# Step by step through a minibinder interface on a DsrE/DsrF-like protein

The target is a DsrE/DsrF-like family protein from Bacillota. The site poses a mixed chemical problem. Its centre is a nonpolar helical surface built from Val97, Val98, Leu100 and Ala101, but polar and charged groups ring it: Asn41, Glu102 and Gln104, with His6, Asp8, Tyr110 and Arg112 to one side. A binder must cover the greasy part without leaving the polar rim badly matched.

The structures and binding outcomes below all come from a structure prediction model, and none has been measured.

Target sequence: MKVIYHIDETDRWPLVLGNVKNMNAYYKEAKENCMIEVLANSAAVEGYALSSPEHETAMKTLSEEGIRFAACGNALKGTGLTKADIFDFVTVVPAGVVELAERQAEGYAYIRP

The binder is a 78-residue minibinder with three helices. Helix 1 lies along target residues Val98 to Ala105, helix 2 reaches Asn41, Pro94 and Val97, and helix 3 adds contacts at Val98 and Glu102. A loop joining helices 1 and 2 sits near Tyr110 and Arg112.

Starting binder sequence: QHLEGFSPKQQKFIRAIERMADRGIPGVEEEVEEAIQYYEDNLEEEPEEEQAEIAEQIEALKEALALLRAKRRRRKHQ

Predicted complex (target, then binder):
């Protein structure tokens, strides 16, 4: 199973993280492989900011379990954030729409809660 | 004939962009425009061996952009 979650609004983080946590737990219980990525663009990249650590512990725990967290570089620039301003486990990609489309071309299911 | 010159992977890529726009995902057209600009601005700074692949990505993005713009015009004609 391969899934990419898309978040583009900051107040959606609790919903997205809850969905990711539940999906990860389901496939671990089933002893099946599941590749999960979360791509944030627009204002949602602020959820990765060191200055707003509300979700850091949940994201770090999920990252340690193999969940990939990615941020759109253009969105970071637009919000005034650099790689140094966000959690160190977050991967920066140049363009969020390209990342979303490339994963789907590779057979990832696309979910935007 | 729009997609005839693109590989199967490129066709899937272009269709994924179209599907996101068709579902009403905000900002897809603008992000495609920004991605094209980013890759064109940085193409000559990439290793020469990667430039051909980046140029192919730009071509796929330009086709996706053309399709998005054509659909937007059809939805607004009249």
């Amino acid at each position: 199973m391969k899934v990419i979650y898309h978040i583009d609004e900051t107040d959606r983080w609790p919903l997205v993280l809850g969905n990711v946590k539940n999906m990860n737990a389901y496939y671990k219980e089933a002893k099946e492989n599941c590749m999960i990525e979360v791509l944030a663009n627009s204002a949602a990249v602020e959820g990765y900011a060191l200055s707003s650590p509300e979700h850091e512990t949940a994201m770090k725990t999920l990252s340690e379990e193999g969940i990939r967290f990615a941020a759109c570089g253009n969105a970071l620039k637009g919000t005034g954030l650099t790689k140094a301003d966000i959690f160190d486990f977050v991967t920066v990609v140049p363009a969020g729409v390209v990342e979303l489309a490339e994963r789907q071309a590779e057979g990832y299911a696309y979910i935007r809660p | 004939q729009h997609l005839e010159g693109f590989s199967p992977k490129q066709q899937k890529f272009i269709r994924a962009i179209e599907r996101m726009a068709d579902r009403g995902i905000p900002g897809v057209e603008e992000e495609v425009e920004e991605a094209i600009q980013y890759y064109e601005d940085n193409l000559e700074e990439e290793p020469e061996e990667e430039q051909a692949e980046i140029a192919e990505q730009i071509e796929a993005l330009k086709e996706a952009l053309a399709l998005l713009r054509a659909k937007r015009r059809r939805r607004k004609h009249q």

Each step changes the baseline, meaning the best design so far. A mutation is carried forward only if its step replaces the baseline.

1. Is the Lys12Arg + Ile25Met variant expected to keep, gain or lose binding to the target?
Result: Likely to lose binding. In helix 1, Arg12 still packs against the target's Ala105 and adds a hydrogen bond to that residue's backbone. In the loop, Met25 gives up Ile25's contacts with target Tyr110 and Arg112 for His6 and Leu100, while binder Val32 loses Val97. The contacts do not show which mutation is responsible. The starting design remains the baseline.

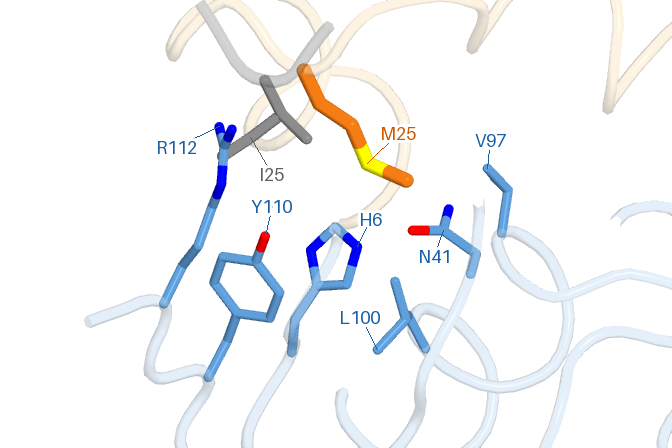
Close-up of Ile25Met, with the old side chain in gray, the new one in orange and target residues, including His6, Leu100, Tyr110 and Arg112, in blue. Dashes in these pictures mark polar contacts in a single prediction; the text follows the consensus of the predictions, so the two can differ.

2. What happens to affinity for the target when Lys9Asn + Lys12Gln is introduced into the binder?
Result: Predicted affinity falls. Both positions are in helix 1, near the target's Ala105 and Glu106. Gln12 still packs on Ala105, and Asn9 keeps only a marginal touch there, where Lys9 had also grazed Glu106. The step removes two positive charges close to an acidic target residue, which may explain the loss. The baseline is unchanged.

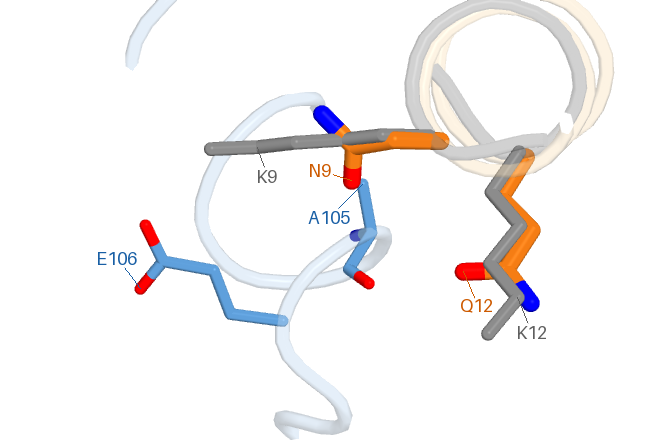
Close-up of Lys12Gln and Lys9Asn, with target residues Ala105 and Glu106.

3. What is the net effect on binding when the baseline is altered to give the Glu31Leu + Leu61Trp variant?
Result: A large predicted net loss in binding. In the baseline, helix 2's Glu31 hydrogen-bonds to the target's Asn41 and to the backbone of Val97, and helix 3's Leu61 packs on Val98. The variant has no reliable predicted pose, so its new contacts cannot be read. Leucine cannot replace glutamate's hydrogen bonds, a plausible part of the cost, but Leu61Trp may contribute too. The baseline stands.

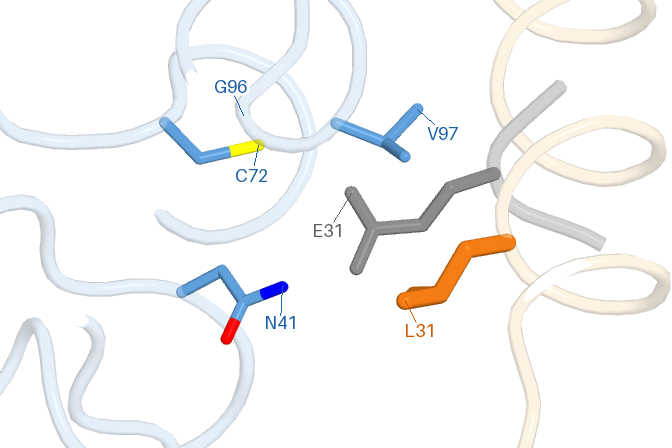
Close-up of Glu31Leu, with target residues Asn41, Cys72, Gly96 and Val97.

4. Is the Ile25Phe + Pro26Leu variant worse at binding than the baseline?
Result: No, it is predicted to be better. Phe25 leaves the target's Tyr110 and Arg112 and packs instead on His6, Val97 and Leu100. Leu26 has no steady target contact, but the backbone of neighbouring Gly24 now hydrogen-bonds to Arg112. Glu31 loses its bond to the Val97 backbone and keeps the one to Asn41. The loop's contacts are rearranged as a whole, so neither mutation can be credited alone. Phe25 and Leu26 are both carried into the new baseline.

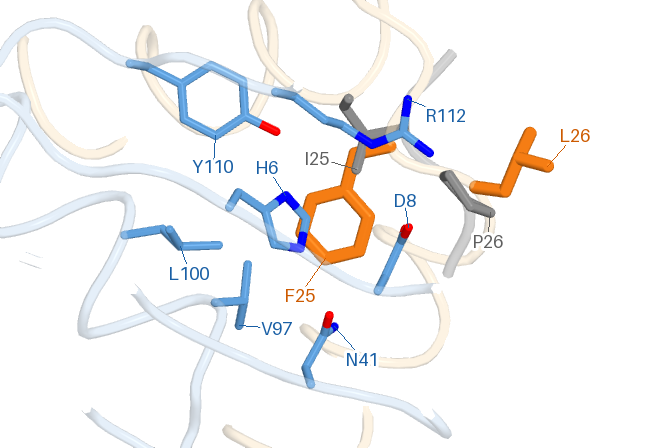
Close-up of Ile25Phe and Pro26Leu, with target residues including His6, Asp8, Val97, Leu100 and Arg112.

5. Does the Glu34Tyr + Tyr38Ser variant keep, gain or lose binding to the target?
Result: Likely to keep it. Both positions lie in helix 2. Tyr34 packs on the target's Asn74, which Glu34 only grazed, while Ser38 gives up Tyr38's packing on Pro94. Glu31 also loses its hydrogen bond to Asn41. The new aromatic contact may offset what is lost, though the contacts do not prove it. With no predicted gain, the baseline stays.

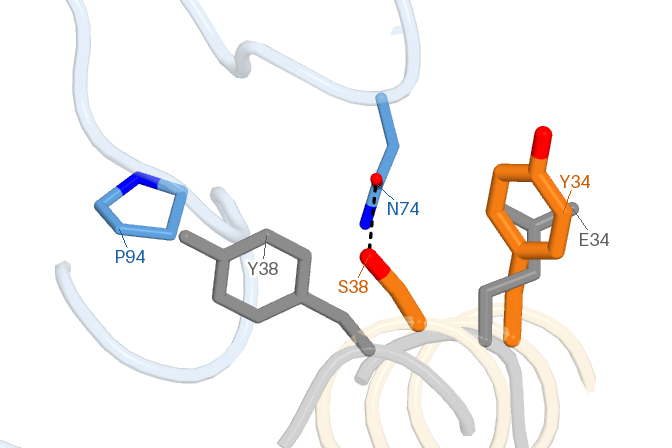
Close-up of Tyr38Ser and Glu34Tyr, with target residues Asn74 and Pro94.

6. What happens to affinity for the target when Leu43Lys + Gln78Ser is introduced into the binder?
Result: Predicted affinity holds about steady. Position 43 is in helix 2 and position 78 is the binder's last residue. Neither has a steady target contact before or after the change, so even swapping a nonpolar side chain for a charged one has little at the interface to disturb. The baseline does not change.

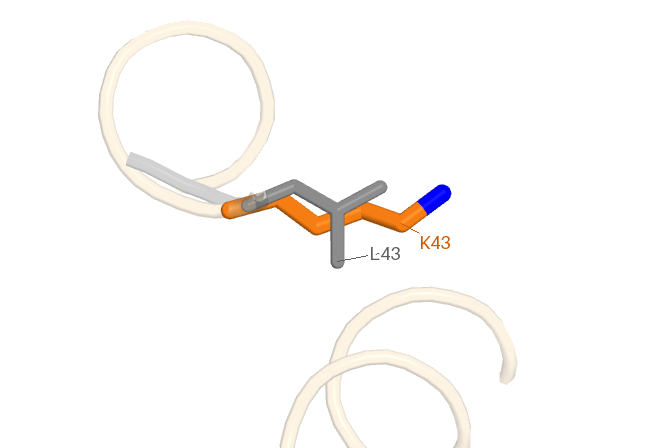
Close-up of Leu43Lys, with no target residue close enough to be drawn.

7. What is the net effect on binding when the baseline is altered to give the Ala16Leu + Glu31Tyr variant?
Result: A large predicted net loss in binding, with no dependable pose. Ala16, in helix 1, packs on the target's Ala101 and Gln104; Glu31, in helix 2, bonds to Asn41 and packs on Val97. Leucine is bulkier than alanine, and tyrosine lacks glutamate's negative charge. Either change could be harmful, and the step does not separate them. The baseline stays in place.

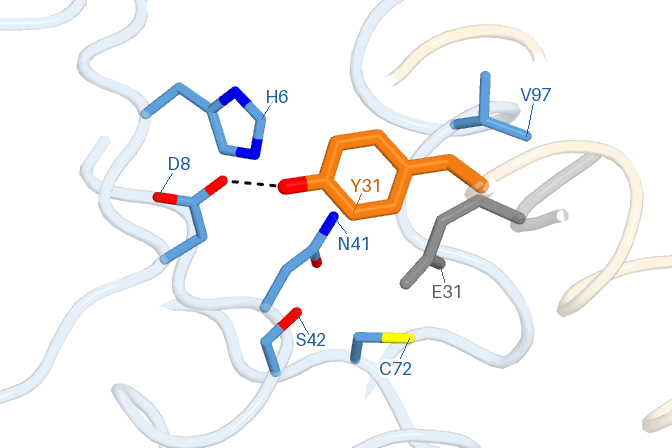
Close-up of Glu31Tyr, with target residues including His6, Asn41, Ser42 and Val97.

8. Is the Gly24Asp + Ala35Trp variant worse at binding than the baseline?
Result: Yes, it is predicted to be far worse, and its pose is unreliable. Gly24 sits in the loop, where its backbone hydrogen-bonds to the target's Arg112. Ala35, in helix 2, lightly touches Asn74, Ala95, Val97 and Val98. Tryptophan is far larger than alanine and may not fit there, but Gly24Asp could also be at fault. Neither mutation is kept.

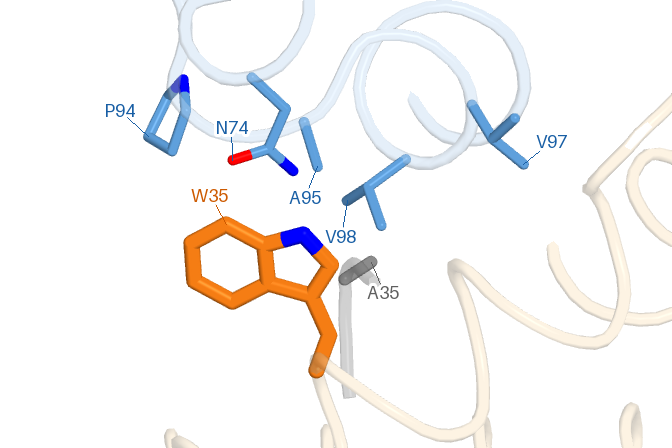
Close-up of Ala35Trp, with target residues Asn74, Pro94, Ala95, Val97 and Val98.

9. Would the Ile17Gln + Met20Leu variant be expected to keep, gain or lose binding to the target?
Result: Likely to lose binding, and by a large margin. In helix 1 of the baseline, Ile17 packs on the target's Ala101, and Met20 packs on Leu100, Ala101 and Tyr110. The variant's pose is too uncertain to read. Gln17 sets a polar side chain where a nonpolar one met alanine, a reasonable suspect, while Met20Leu stays nonpolar but is not cleared. The baseline holds.

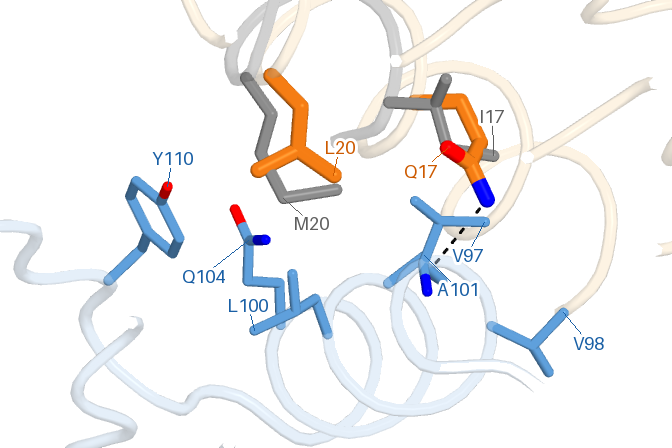
Close-up of Met20Leu and Ile17Gln, with target residues including Val97, Leu100, Ala101 and Tyr110.

10. What happens to affinity for the target when Phe25Val + Leu26Pro is introduced into the binder?
Result: Predicted affinity holds about steady. Val25 leaves the target's His6, Val97 and Leu100 and packs on Tyr110 and Arg112, and Pro26 also packs on Arg112. The Gly24 backbone bond to Arg112 disappears. One set of loop contacts seems to substitute for another, with nonpolar side chains in both. Phe25 and Leu26 remain in the baseline.

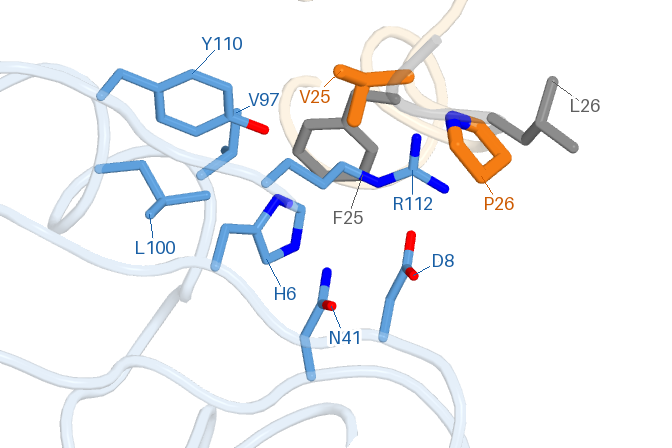
Close-up of Phe25Val and Leu26Pro, with target residues including His6, Leu100, Tyr110 and Arg112.

11. What is the net effect on binding when the baseline is altered to give the Phe13Pro + Ala16Arg variant?
Result: A large predicted net loss in binding, again without a trustworthy pose. Both residues are in helix 1: Phe13 packs on the target's Val98, Ala101 and Glu102, and Ala16 on Ala101 and Gln104. Proline tends to disrupt helices, a likely contributor, but the long, charged Arg16 may also do harm. The baseline is retained.

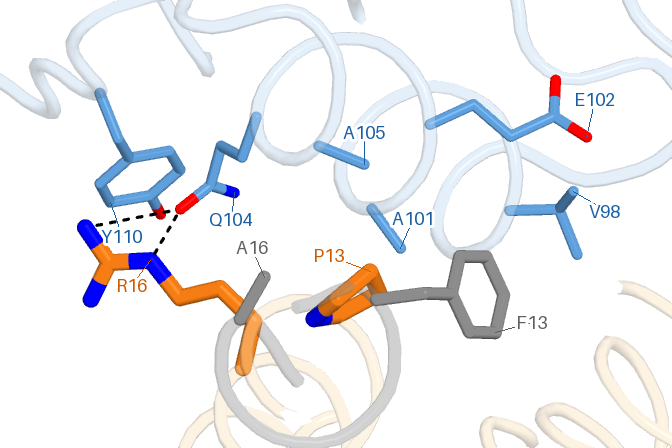
Close-up of Phe13Pro and Ala16Arg, with target residues including Val98, Ala101, Glu102 and Gln104.

12. Is the Glu18Gln + Ala70Glu variant worse at binding than the baseline?
Result: No, the two are predicted to be comparable. Position 18 is in helix 1 and position 70 in helix 3, and neither side chain steadily contacts the target in either design. One mutation removes a negative charge and the other adds one, but both do so away from the interface, which fits the small effect. The baseline is kept.

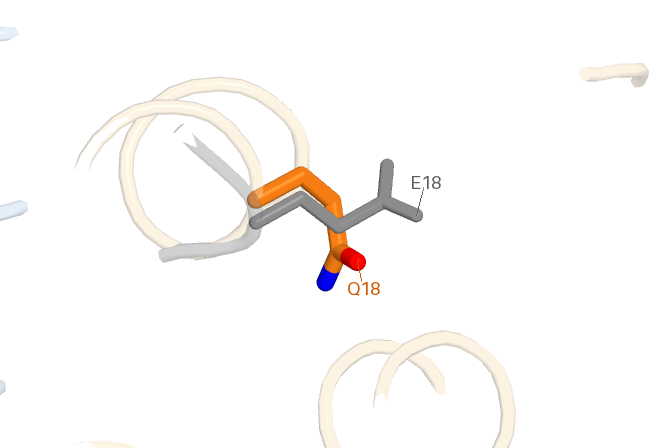
Close-up of Glu18Gln, with no target residue close enough to be drawn.

13. Will the Phe13Ala + Glu34Leu variant keep, gain or lose binding to the target?
Result: Likely to lose binding, and heavily. Ala13 still packs on the target's Ala101 but loses Val98 and Glu102. Elsewhere contacts increase: Leu34 packs on Asn74, and Lys9 forms a salt bridge with Glu106. These additions do not rescue the design. The lost bulk of the aromatic ring is the likelier cause, though the paired mutations are not isolated. The baseline keeps Phe13 and Glu34.

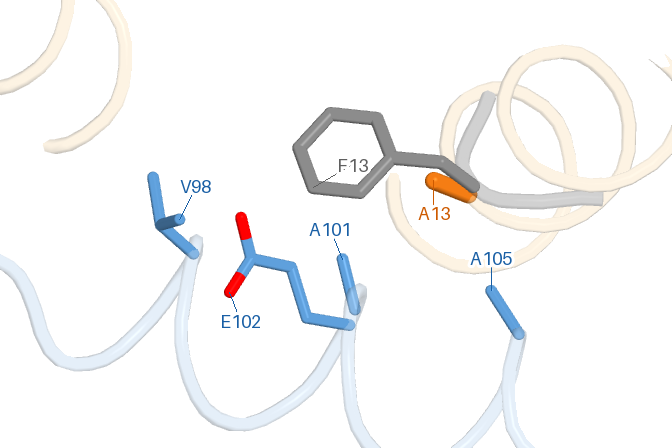
Close-up of Phe13Ala, with target residues Val98, Ala101, Glu102 and Ala105.

14. What happens to affinity for the target when Val32Ile + Leu61Tyr is introduced into the binder?
Result: Predicted affinity falls sharply. Tyr61, in helix 3, keeps its packing on the target's Val98 and gains a hydrogen bond to Glu102. In helix 2, Ile32 loses Val97 and only brushes Val98. Met20 trades Tyr110 for Val97, and the bonds from Gly24 to Arg112 and Glu31 to Asn41 vanish, while Lys9 gains a salt bridge with Glu106. The two larger side chains may disturb their surroundings, but the blame cannot be divided. The baseline remains.

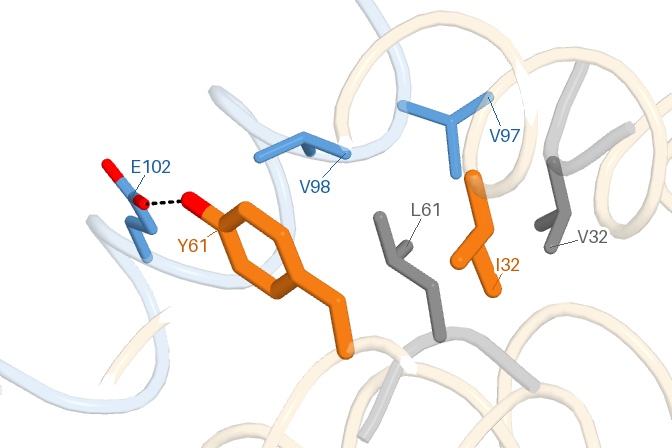
Close-up of Leu61Tyr and Val32Ile, with target residues Val97, Val98 and Glu102.

15. What is the net effect on binding when the baseline is altered to give the Arg23Asn + Gln57Arg variant?
Result: A predicted net gain in binding. In helix 3, Gln57 only skimmed the target's Val98 and Glu102; Arg57 packs on Val98 and forms a salt bridge with Glu102. Tyr39, in helix 2, also begins to pack on Val98. At the end of helix 1, Asn23 keeps a faint touch on Arg112 but loses Arg23's graze of Tyr110. The new charge pairing is a likely reason, although Arg23Asn is not tested separately. Asn23 and Arg57 join Phe25 and Leu26 in the new baseline.

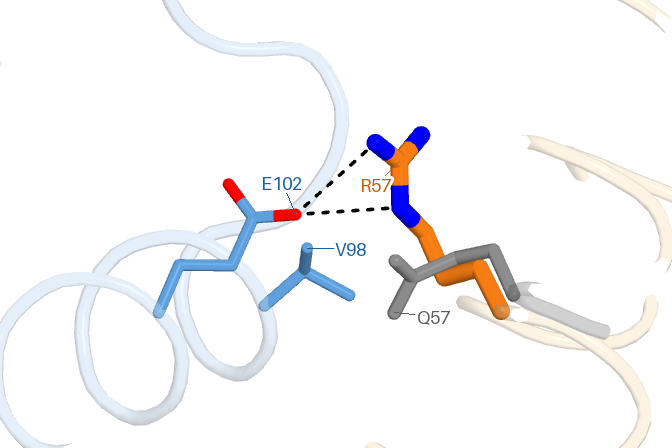
Close-up of Gln57Arg, with target residues Val98 and Glu102.

16. Is the Arg15Gln + Phe25Ala variant worse at binding than the baseline?
Result: No, they are predicted to be comparable. Residue 15, in helix 1, has no steady target contact in either form. Phe25 packs on the target's His6 and Leu100, whereas Ala25 makes only slight contacts. Leu26 takes on a larger role, packing on Asp8 and Glu9 and hydrogen-bonding to Asp8 through its backbone, which may compensate. The baseline keeps Arg15 and Phe25.

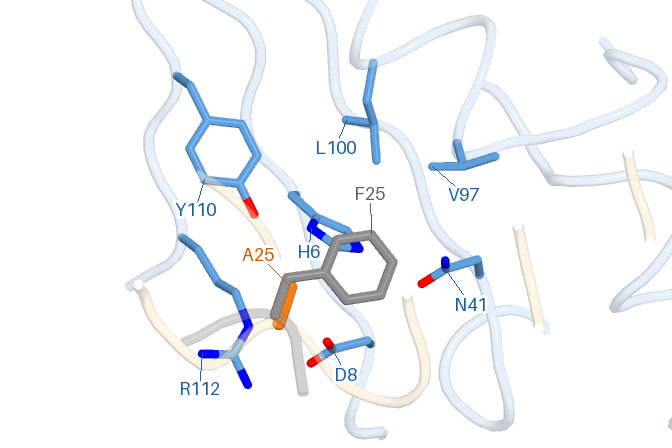
Close-up of Phe25Ala, with target residues including His6, Asp8, Leu100 and Arg112.

17. Is the Lys12Arg + Phe25Ala variant expected to keep, gain or lose binding to the target?
Result: Likely to keep it. Arg12 retains the positive charge and the packing on the target's Ala105, and adds a hydrogen bond to that residue's backbone. Ala25 again gives up firm packing on His6 and Leu100, while Leu26 picks up the same contacts with Asp8 and Glu9. Those loop contacts may again make up for the missing ring. The baseline is not replaced.

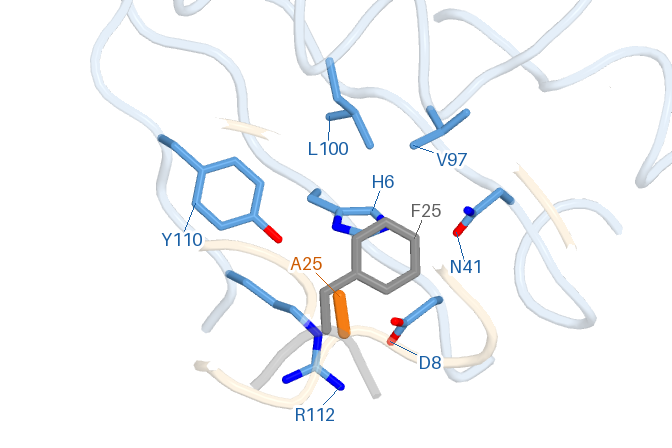
Close-up of Phe25Ala in the variant that also carries Lys12Arg, with target residues including His6, Asp8, Leu100 and Tyr110.

18. What happens to affinity for the target when Phe13Tyr + Glu34Asp is introduced into the binder?
Result: Predicted affinity falls sharply. Tyr13 keeps its packing on the target's Ala101 and Glu102 but loses Val98. Asp34 retains Glu34's charge and its light touch on Asn74. Tyrosine's added hydroxyl is polar, which may suit this nonpolar contact poorly, though the modest change in contacts does not fully account for so large a drop. Phe13 and Glu34 stay in the baseline.

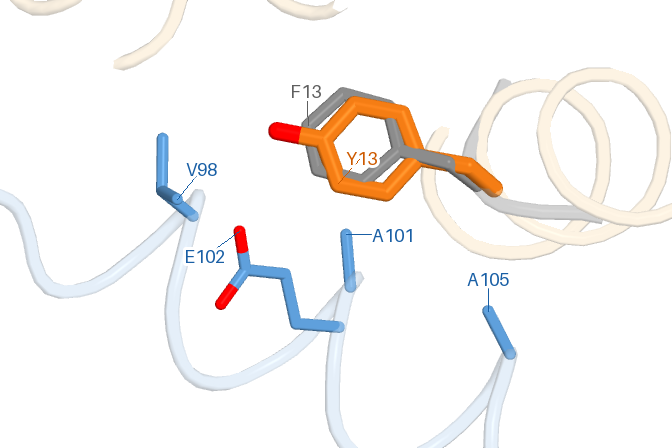
Close-up of Phe13Tyr, with target residues Val98, Ala101, Glu102 and Ala105.

19. What is the net effect on binding when the baseline is altered to give the Lys12Arg + Met20Gly variant?
Result: A predicted net loss in binding. Arg12 again packs on the target's Ala105 and bonds to its backbone. Gly20 has no side chain to replace Met20's packing on Leu100, Ala101 and Tyr110, and new contacts from Ile17 and Phe25 to Val97 do not make up the difference. Lys12Arg was tolerated alongside Phe25Ala, so Met20Gly is the likelier cause. The baseline is unchanged.

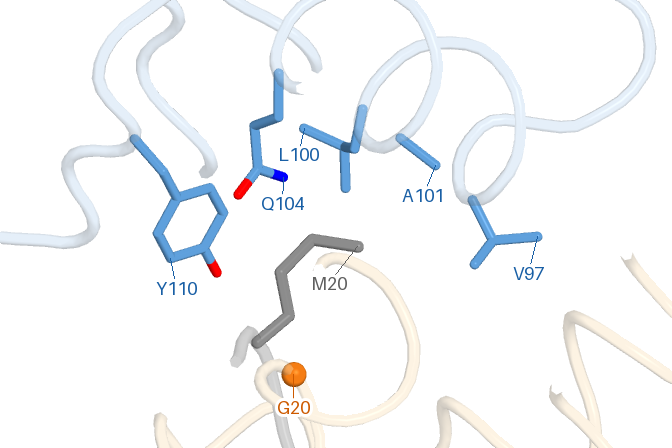
Close-up of Met20Gly, with target residues including Val97, Leu100, Ala101 and Tyr110.

The best design overall is therefore the baseline set in step 15. It carries Arg23Asn, Ile25Phe, Pro26Leu and Gln57Arg, and is predicted to bind better than the starting design.

Final binder sequence: QHLEGFSPKQQKFIRAIERMADNGFLGVEEEVEEAIQYYEDNLEEEPEEEQAEIAERIEALKEALALLRAKRRRRKHQ

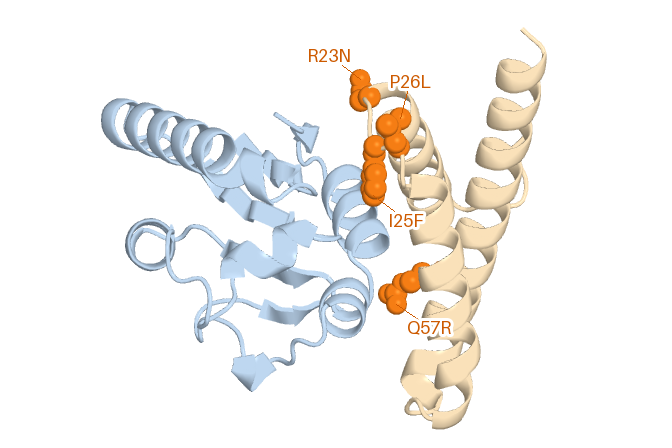
The whole final complex, with the target in pale blue, the binder in pale orange and the side chains that differ from the start as orange spheres.

What does this target want from a binder? The predictions favor a nonpolar face on helix 1. Phe13 appears to need its plain aromatic ring, since proline, alanine and tyrosine all accompany large losses. Ala16 seems to need to stay small, and Ile17 and Met20 nonpolar. On helix 2, an acidic Glu31 suits Asn41, and Val32 and Ala35 are best left unenlarged. On helix 3, Leu61 is favored over larger aromatics, while Arg57 offers a positive charge to Glu102. Most of these mutations were made in pairs, so each preference is provisional.

Some positions look more forgiving. Position 25 accepts phenylalanine, valine or alanine when its neighbours supply other contacts, and position 12 seems best kept positively charged. Positions without steady target contact, such as 18, 43 and 70, change little. The predictions advise against proline within helix 1, bulk at tightly packed small residues, and trusting a new hydrogen bond or salt bridge to repair a damaged nonpolar core.